Q: The site on this UBP-type domain-containing protein, from the Terrabacteria group, centres on a tryptophan in a strand, with acidic residues close by. The starting binder is a helical miniprotein of 94 residues. What are the two sequences, and how does the binder meet that tryptophan?
Target: MSCGHLTEAGTAEPGTTDECPDCVAIGNTDWVHLRSCLTCGHVGCCDSSPYRHASVHFEQTGHPVMRSIQPGESWRWCYVDEEIG
Starting binder: DELKKLAEELKDLVKGMSEEEQKKILRDAVKEVKELGLDKDTAIAIFGAAMESKTAEEFYEKVKNEMKESGLSDKEAQKYLKIMIKNAEEIANS

Co-folded model of the target and the binder:
């Protein structure tokens, strides 16, 4: 049974697909993968990246669900329940 | 082929487990992945492939595809599999 956050997850479009805006803002171009917040479309770098901006976004906003924007991937992750959807 | 052996081992372990046990394995593995500075999203993609694949061969092919798409080396992919196997064994022994 899916968690309620994954069931109610939004469909916000990613603000970009080519860069981590938070990294660019601090002069960093070193990220590995990008993730998109389904609540607001914020795009941040993954946890293998030096700054982990996607997780920071969760910590700052509480928005519970992100998705991969890698081509061919459709999985989502609930930070709160730590569950794949 | 060490990667293939690890994929077979994980698939065999997970095959005998309930969906709740599999979700707990992933939750615990994600905590460890984060502690090591690895990408939890890659871990989720790999373990999801283990849950969805019907055979170890199918799972291995999906791992190879993830490596290509994510730019993972063989050693990096092995790290993810080893973490998952460790956590699966802990569930099996609990």
């Amino acid at each position: 049974m899916s968690c309620g956050h994954l069931t109610e997850a939004g469909t916000a479009e990613p603000g970009t697909t080519d860069e981590c805006p938070d990294c660019v803002a601090i002069g960093n171009t070193d990220w590995v993968h990008l993730r998109s917040c389904l609540t607001c479309g914020h795009v941040g770098c993954c946890d293998s990246s030096p700054y982990r901006h996607a997780s920071v976004h969760f910590e700052q906003t509480g928005h519970p669900v992100m998705r991969s924007i890698q081509p061919g991937e459709s999985w989502r992750w609930c930070y709160v329940d730590e569950e794949i959807g | 082929d060490e990667l293939k052996k690890l994929a077979e081992e994980l698939k065999d372990l997970v095959k005998g487990m309930s969906e709740e046990e599999q979700k707990k394995i992933l939750r615990d593995a994600v905590k460890e992945v984060k502690e090591l500075g690895l990408d939890k999203d890659t871990a989720i993609a790999i373990f999801g492939a283990a849950m969805e694949s019907k055979t170890a061969e199918e799972f291995y092919e999906k791992v190879k595809n993830e490596m290509k798409e994510s730019g993972l080396s063989d050693k990096e992919a092995q790290k993810y599999l080893k973490i998952m196997i460790k956590n699966a064994e802990e569930i099996a022994n609990s």

A: The tryptophan is W77 of the target. Binder residues L26 and V30, on helix 2, and I44, on helix 3, lie against it, and L26 also reaches target I84. Around this greasy centre the contacts are charged: binder K23 pairs with target E83, K40 with D47, and D41 with R35. One contact looks awkward, since binder E66 sits near target E73, another acid. Every verdict on binding here is a prediction resting on a score of the modelled interface, and the structures are computed too; nothing is measured.

Q: The first mutant carries R27K, on helix 2 near the acidic strand. What happens?

A: Predicted affinity stays about the same, so the parent is unchanged. R27 only grazes target D81 and E82, and K27 does likewise. Both side chains are positive, which probably explains why the swap matters so little beside two acids.

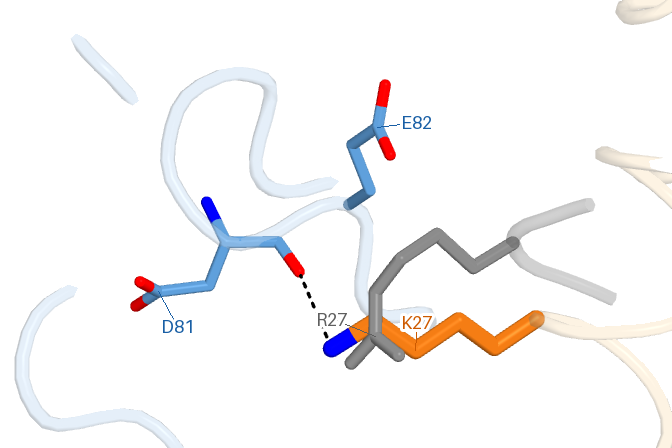
R27K beside target residues D81 and E82, with the old side chain in gray, the new one in orange and the target in blue. In every panel, a dashed line is a polar contact in that particular model; the text goes by what most predictions agree on, which may be fewer bonds.

Q: The next mutant combines L26K, V30A and K31G on helix 2 with S70A on helix 4. How does it fare?

A: It is predicted to destabilize the complex strongly, and the parent stays. In the parent, L26 covers W77 and I84, V30 covers W77, S70 lightly touches target H33, and K31 has no lasting contact. The mutant's modelled pose is too uncertain to show what replaces them. A likely factor is lost greasy surface against W77, as lysine is charged and alanine is small, but the four substitutions cannot be separated.

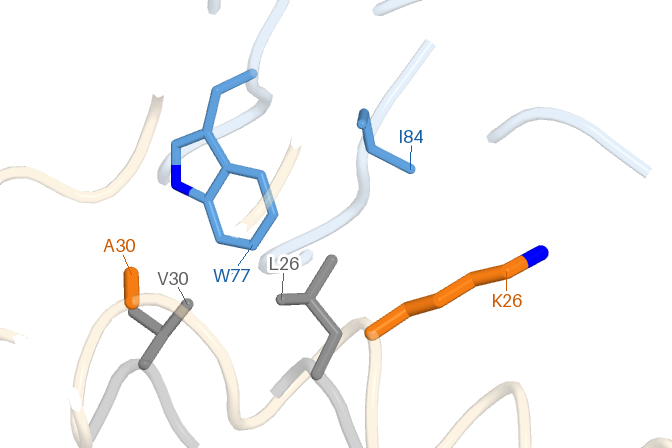
L26K and V30A near target W77 and I84, with the variant laid onto the earlier design's pose.

Q: Now take K34L on helix 2, K40E at the start of helix 3 and E69Q on helix 4. What does the prediction say?

A: Predicted binding is essentially level, and none of the three is carried forward. E40 gives up the salt bridge to target D47 and sits near both D47 and E82, like charges that should repel, though it also rests against W77. L34 brushes E82, and Q69 settles on H33. The binder shifts in its pose: K23 loses E83, while R27 gains contact with E83 and V30 with I84. These gains may offset the losses.

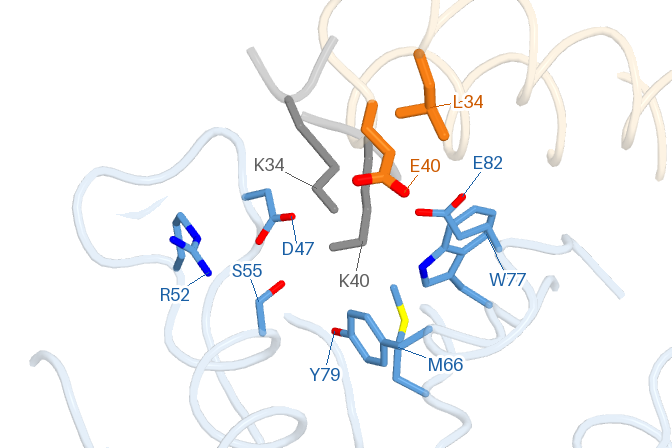
K40E and K34L among target residues including D47, W77 and E82.

Q: Another mutant of the same parent has K23M, L38Y, E66K and Y80M. Does it hold?

A: No, it is predicted to weaken binding, and the parent remains. K23 has a salt bridge with target E83 that uncharged methionine cannot make, which is a plausible part of the loss. E66K would swap a repelling charge near E73 for an attracting one, yet that does not rescue the set. L38 and Y80 have no steady contact to lose. The mutant's own contacts cannot be read with confidence, so the blame stays shared.

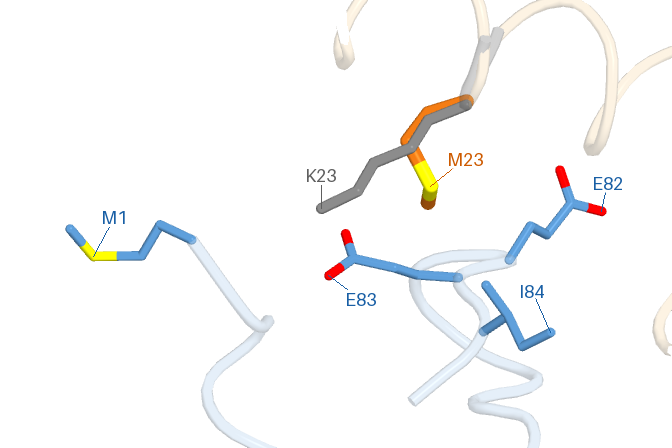
K23M near target E82, E83 and I84, with the variant laid onto the earlier design's pose.

Q: What does K62R do alone, on helix 4?

A: It is predicted to strengthen binding, and R62 joins the parent. K62 has no steady partner on the target, whereas R62 forms a salt bridge with E73. Arginine's larger, positively charged group probably helps it engage this acid.

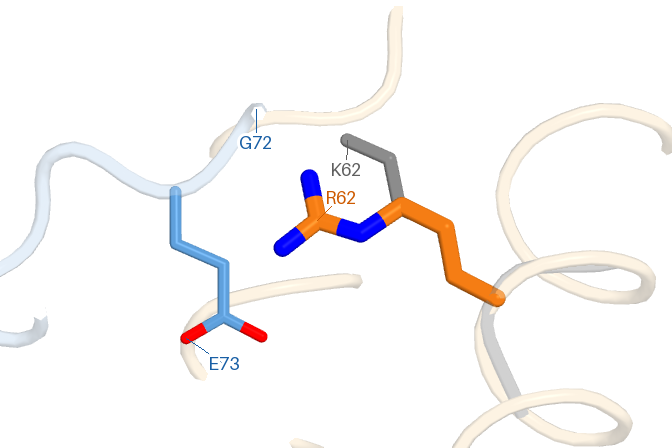
K62R near target G72 and E73, with the old binder laid onto the new pose.

Q: With R62 in place, E52I changes a residue in the middle of helix 3. What is its effect?

A: This single substitution is predicted to destabilize the complex severely, so E52 stays. E52 lies against target E73, and its side chain hydrogen-bonds to S74 and to the backbone of S74 and W75. Isoleucine has no polar group with which to make those bonds, the likely reason for the loss. The mutant's pose is not reliable enough to show new contacts.

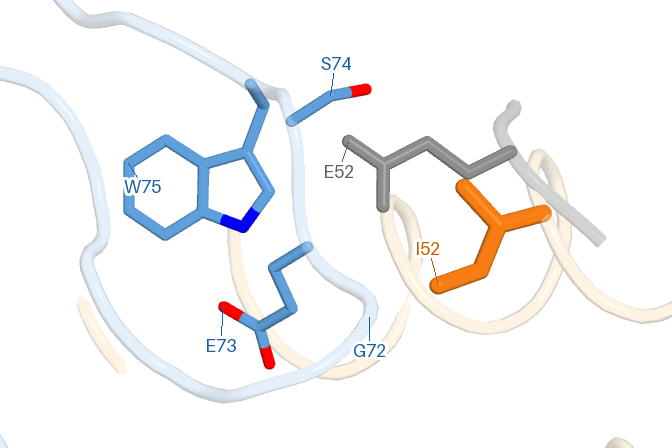
E52I near target E73, S74 and W75.

Q: And E52F, paired with A45K on the same helix?

A: Predicted affinity again falls sharply, and the parent is kept. Phenylalanine is large and aromatic but, like isoleucine, cannot replace the hydrogen bonds of E52 to S74 and W75. A45 only skims target R35 and W75; a lysine there brings positive charge near an arginine, so it may contribute too. The pair does not show how much each costs.

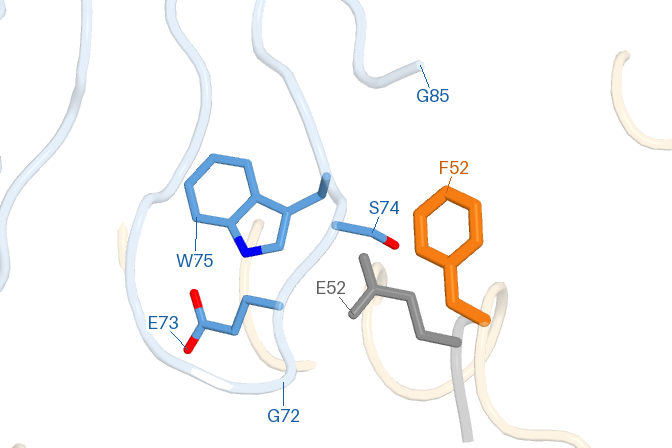
E52F near target E73, S74 and W75.

Q: E52T keeps a polar side chain at that position. It comes with K34R and R62K. Is that enough?

A: The mutant is predicted to bind less well, and all three substitutions are dropped. Threonine can hydrogen-bond, but it is shorter than glutamate and uncharged, so it may not replace the contacts at S74 and W75. In the parent, K34 pairs with target E82 and R62 with E73. Both replacements keep their positive charge, so lost charge is not the explanation there. No dependable pose shows which contacts survive.

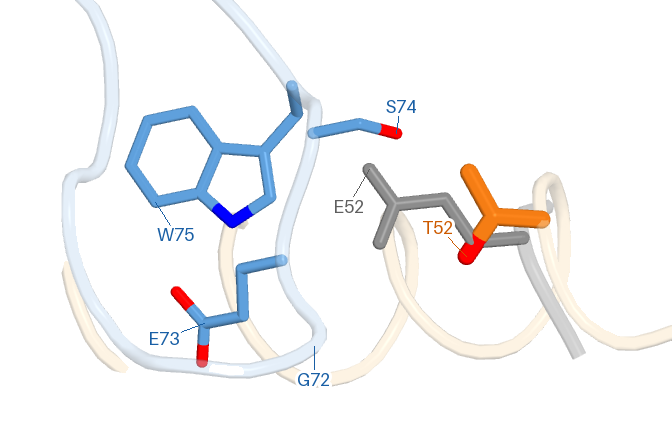
E52T near target E73, S74 and W75.

Q: What about E52L, together with D39E in the loop before helix 3?

A: This mutant too is predicted to weaken the complex, and the parent stands. Leucine, being nonpolar, cannot supply the hydrogen bonds of E52. D39 bonds to target S48 and rests against it; glutamate keeps the charge on a longer side chain, but its new placement is uncertain. The loss at 52 is the likelier reason, though the pair does not prove it.

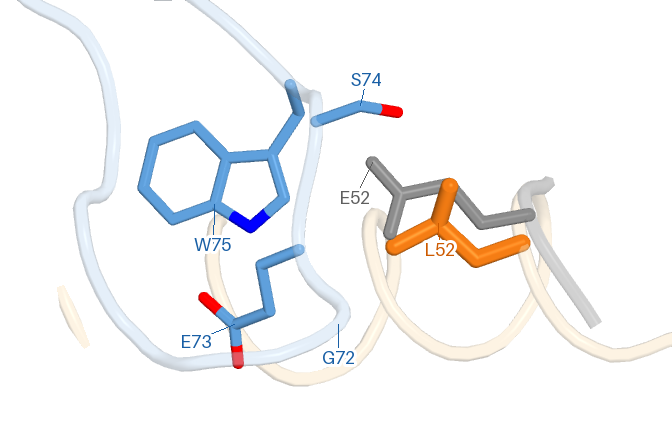
E52L near target E73, S74 and W75.

Q: D39T comes with R62K, which returns position 62 to its starting lysine. Which way does this go?

A: Neither way: predicted affinity is about equal, and the parent keeps D39 and R62. T39 loses the hydrogen bond to S48 and leans on target D47 instead. K62 gives up the salt bridge with E73 and barely meets G72. The contacts do not explain why these losses cost nothing visible, and one substitution may mask the other.

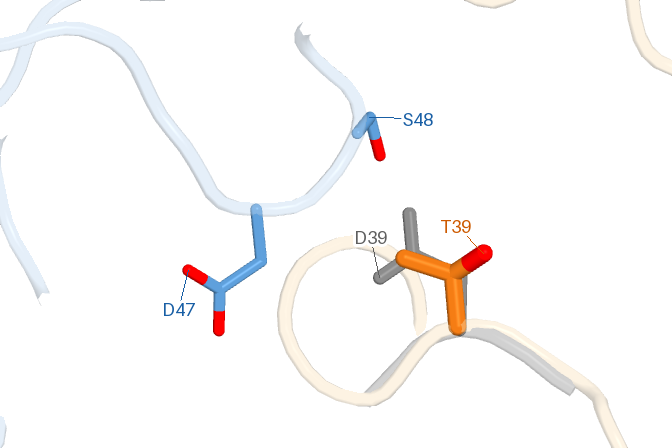
D39T near target D47 and S48.

Q: Then D39V, with K40Q beside it. What is predicted?

A: The pair is predicted to stabilize the complex, and V39 and Q40 enter the parent. V39 trades the hydrogen bond to S48 for contact with both D47 and S48. Q40 loses the salt bridge with D47 and keeps only light contact with D47, W77 and E82. The broader contact of valine may be what pays, but neither substitution is tested alone.

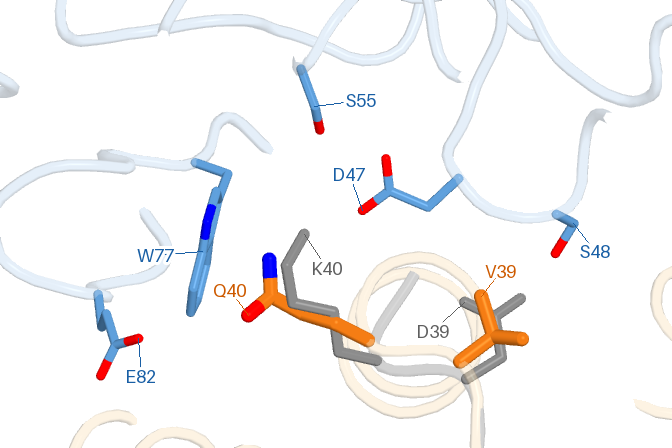
D39V and K40Q near target residues including D47, S48, W77 and E82.

Q: E8M sits on helix 1. Does it matter?

A: It leaves predicted binding practically unchanged, and E8 is retained. Neither glutamate nor methionine has a steady contact with the target at this position, so a neutral result is unsurprising.

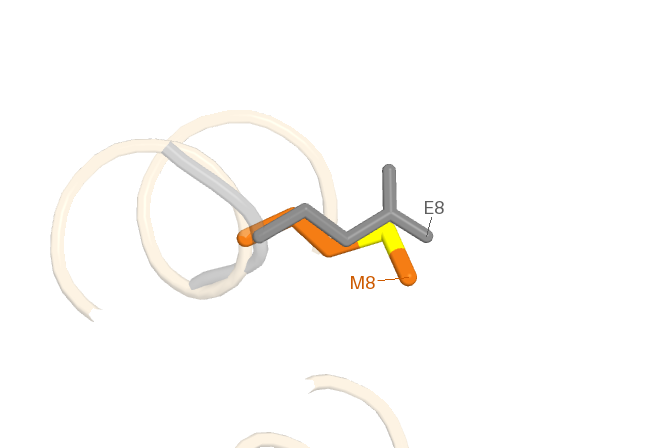
E8M, with no target residue close enough to be drawn.

Q: The next mutant joins L26V on helix 2, D41H on helix 3, and E69D and S70N on helix 4. What is the outcome?

A: Predicted affinity increases, and all four become part of the parent. V26 keeps I84 but leaves W77, which V30 now contacts. H41 loses the salt bridge with target R35, yet also sheds a negative charge near D47; it hydrogen-bonds to S55, Y79 and the backbone of D47, and touches M66. D69 gains a hydrogen bond to H33, and N70 one to S48. These added polar contacts may outweigh the lost salt bridge, though the set does not rank them.

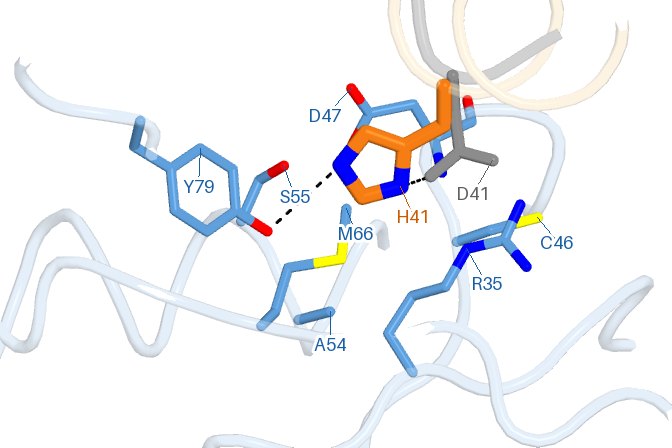
D41H near target residues including R35, D47, S55 and Y79.

Q: On that parent, T42L on helix 3 is combined with E66L on helix 4 and M84H on helix 5. How does it compare?

A: It is predicted to bind more strongly, and the three substitutions are kept. L42 loses a hydrogen bond to target S48 and only grazes it. L66 removes the like charge facing E73, a plausible source of the gain, and lightly touches H33 and E73. H84, like M84, has no steady contact. Elsewhere V26 regains W77 and I44 reaches I84, while R27 loses E82. The credit remains shared.

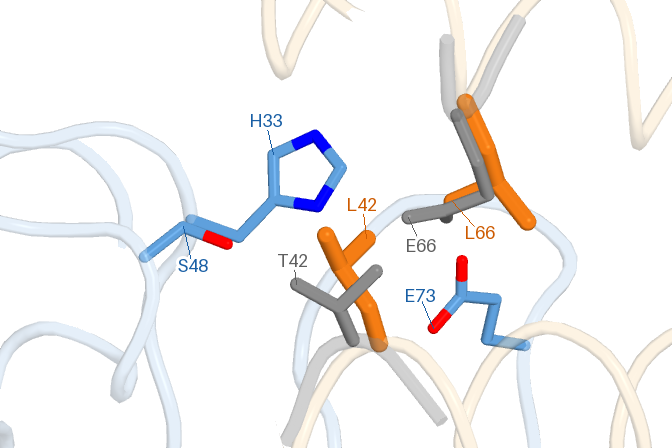
E66L and T42L near target H33, S48 and E73.

Q: What follows from V26I and K34N on helix 2, E52A on helix 3 and D69R on helix 4?

A: The complex is predicted to be far less stable, and the parent is unchanged. Alanine removes the side-chain hydrogen bonds of E52 to S74 and W75, probably an important loss. K34N also removes the positive partner of target E82, and D69R replaces the acid bonded to H33 with a base. V26I is a modest change in size at W77 and I84. With no trustworthy pose, the individual costs stay unknown.

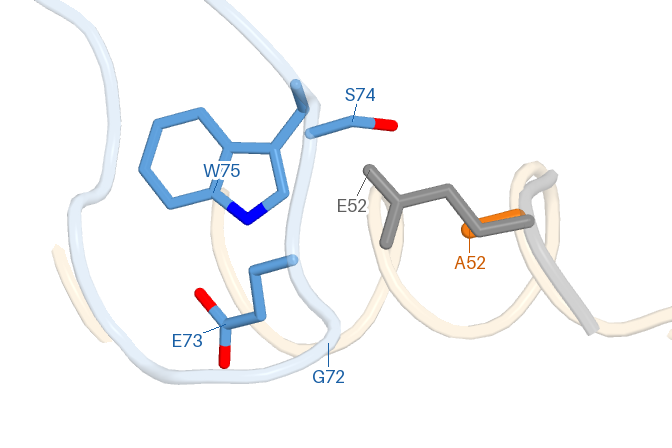
E52A near target E73, S74 and W75, with the variant laid onto the earlier design's pose.

Q: E32D on helix 2 comes with H41D and G48A on helix 3. H41D restores the starting aspartate. What does the model predict?

A: It is predicted to strengthen binding, and all three substitutions are adopted. D41 recovers the salt bridge with R35 and still contacts C46 and D47, though its charge again lies near that of D47. A48 rests on W75, where G48 only skims W75 and I84. Residue 32 has no steady contact in either form. The salt bridge and the added contact on W75 are both reasonable explanations, but they arrive together.

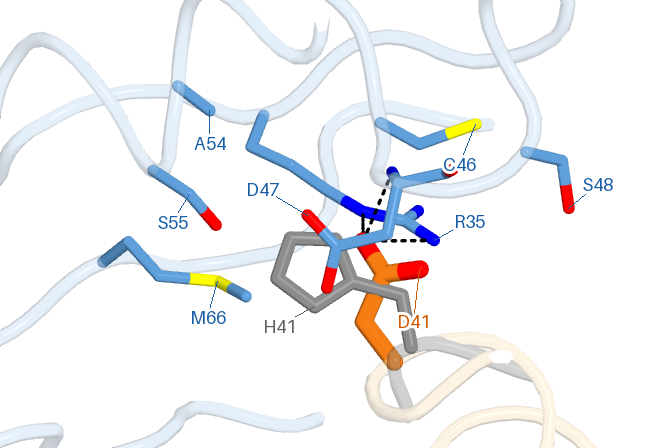
H41D near target residues including R35, C46, D47 and M66.

Q: Which design is the overall best, and what is its sequence?

A: It is this last mutant, whose binding is predicted to be far stronger than that of the starting design. It carries L26V, E32D, D39V, K40Q, T42L, G48A, K62R, E66L, E69D, S70N and M84H.
Final binder: DELKKLAEELKDLVKGMSEEEQKKIVRDAVKDVKELGLVQDLAIAIFAAAMESKTAEEFYERVKNLMKDNGLSDKEAQKYLKIHIKNAEEIANS

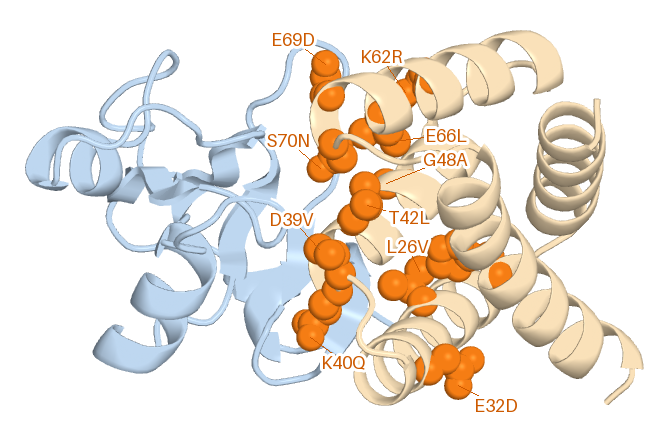
The whole final complex, with the target in pale blue, the binder in pale orange and the side chains that differ from the start as orange spheres.

Q: What, then, does this target want from a binder?

A: The predictions favor a greasy centre with matched charges and hydrogen bonds around it. For W77 and I84, they favor aliphatic side chains at binder positions 26, 30 and 44, with small alanines at 45 and 48 against W75. Lysine at 26 appears only in a failing set, so the warning against charge there is tentative.

The clearest lesson is E52. Isoleucine alone is predicted to be very costly, and every mutant with phenylalanine, threonine, leucine or alanine there also does worse. Keep the glutamate that bonds to S74 and W75.

Facing the acids E82 and E83, positive side chains at 23, 27 and 34 suit the site. Lysine and arginine look interchangeable at 27, while the evidence at 23 and 34 comes only from combined substitutions. Near E73, R62 helps when tested alone, though returning to lysine alongside D39T shows no clear cost. Leucine at 66 avoids an acid facing an acid.

Valine at 39 appears in a gain, as do D69 for H33 and N70 for S48, always in company. At 41, both histidine and aspartate appear in improved mutants, so the R35 salt bridge is attractive but not shown to be essential. Above all, avoid giving up the polar contacts of E52, and be wary of stripping greasy cover from W77.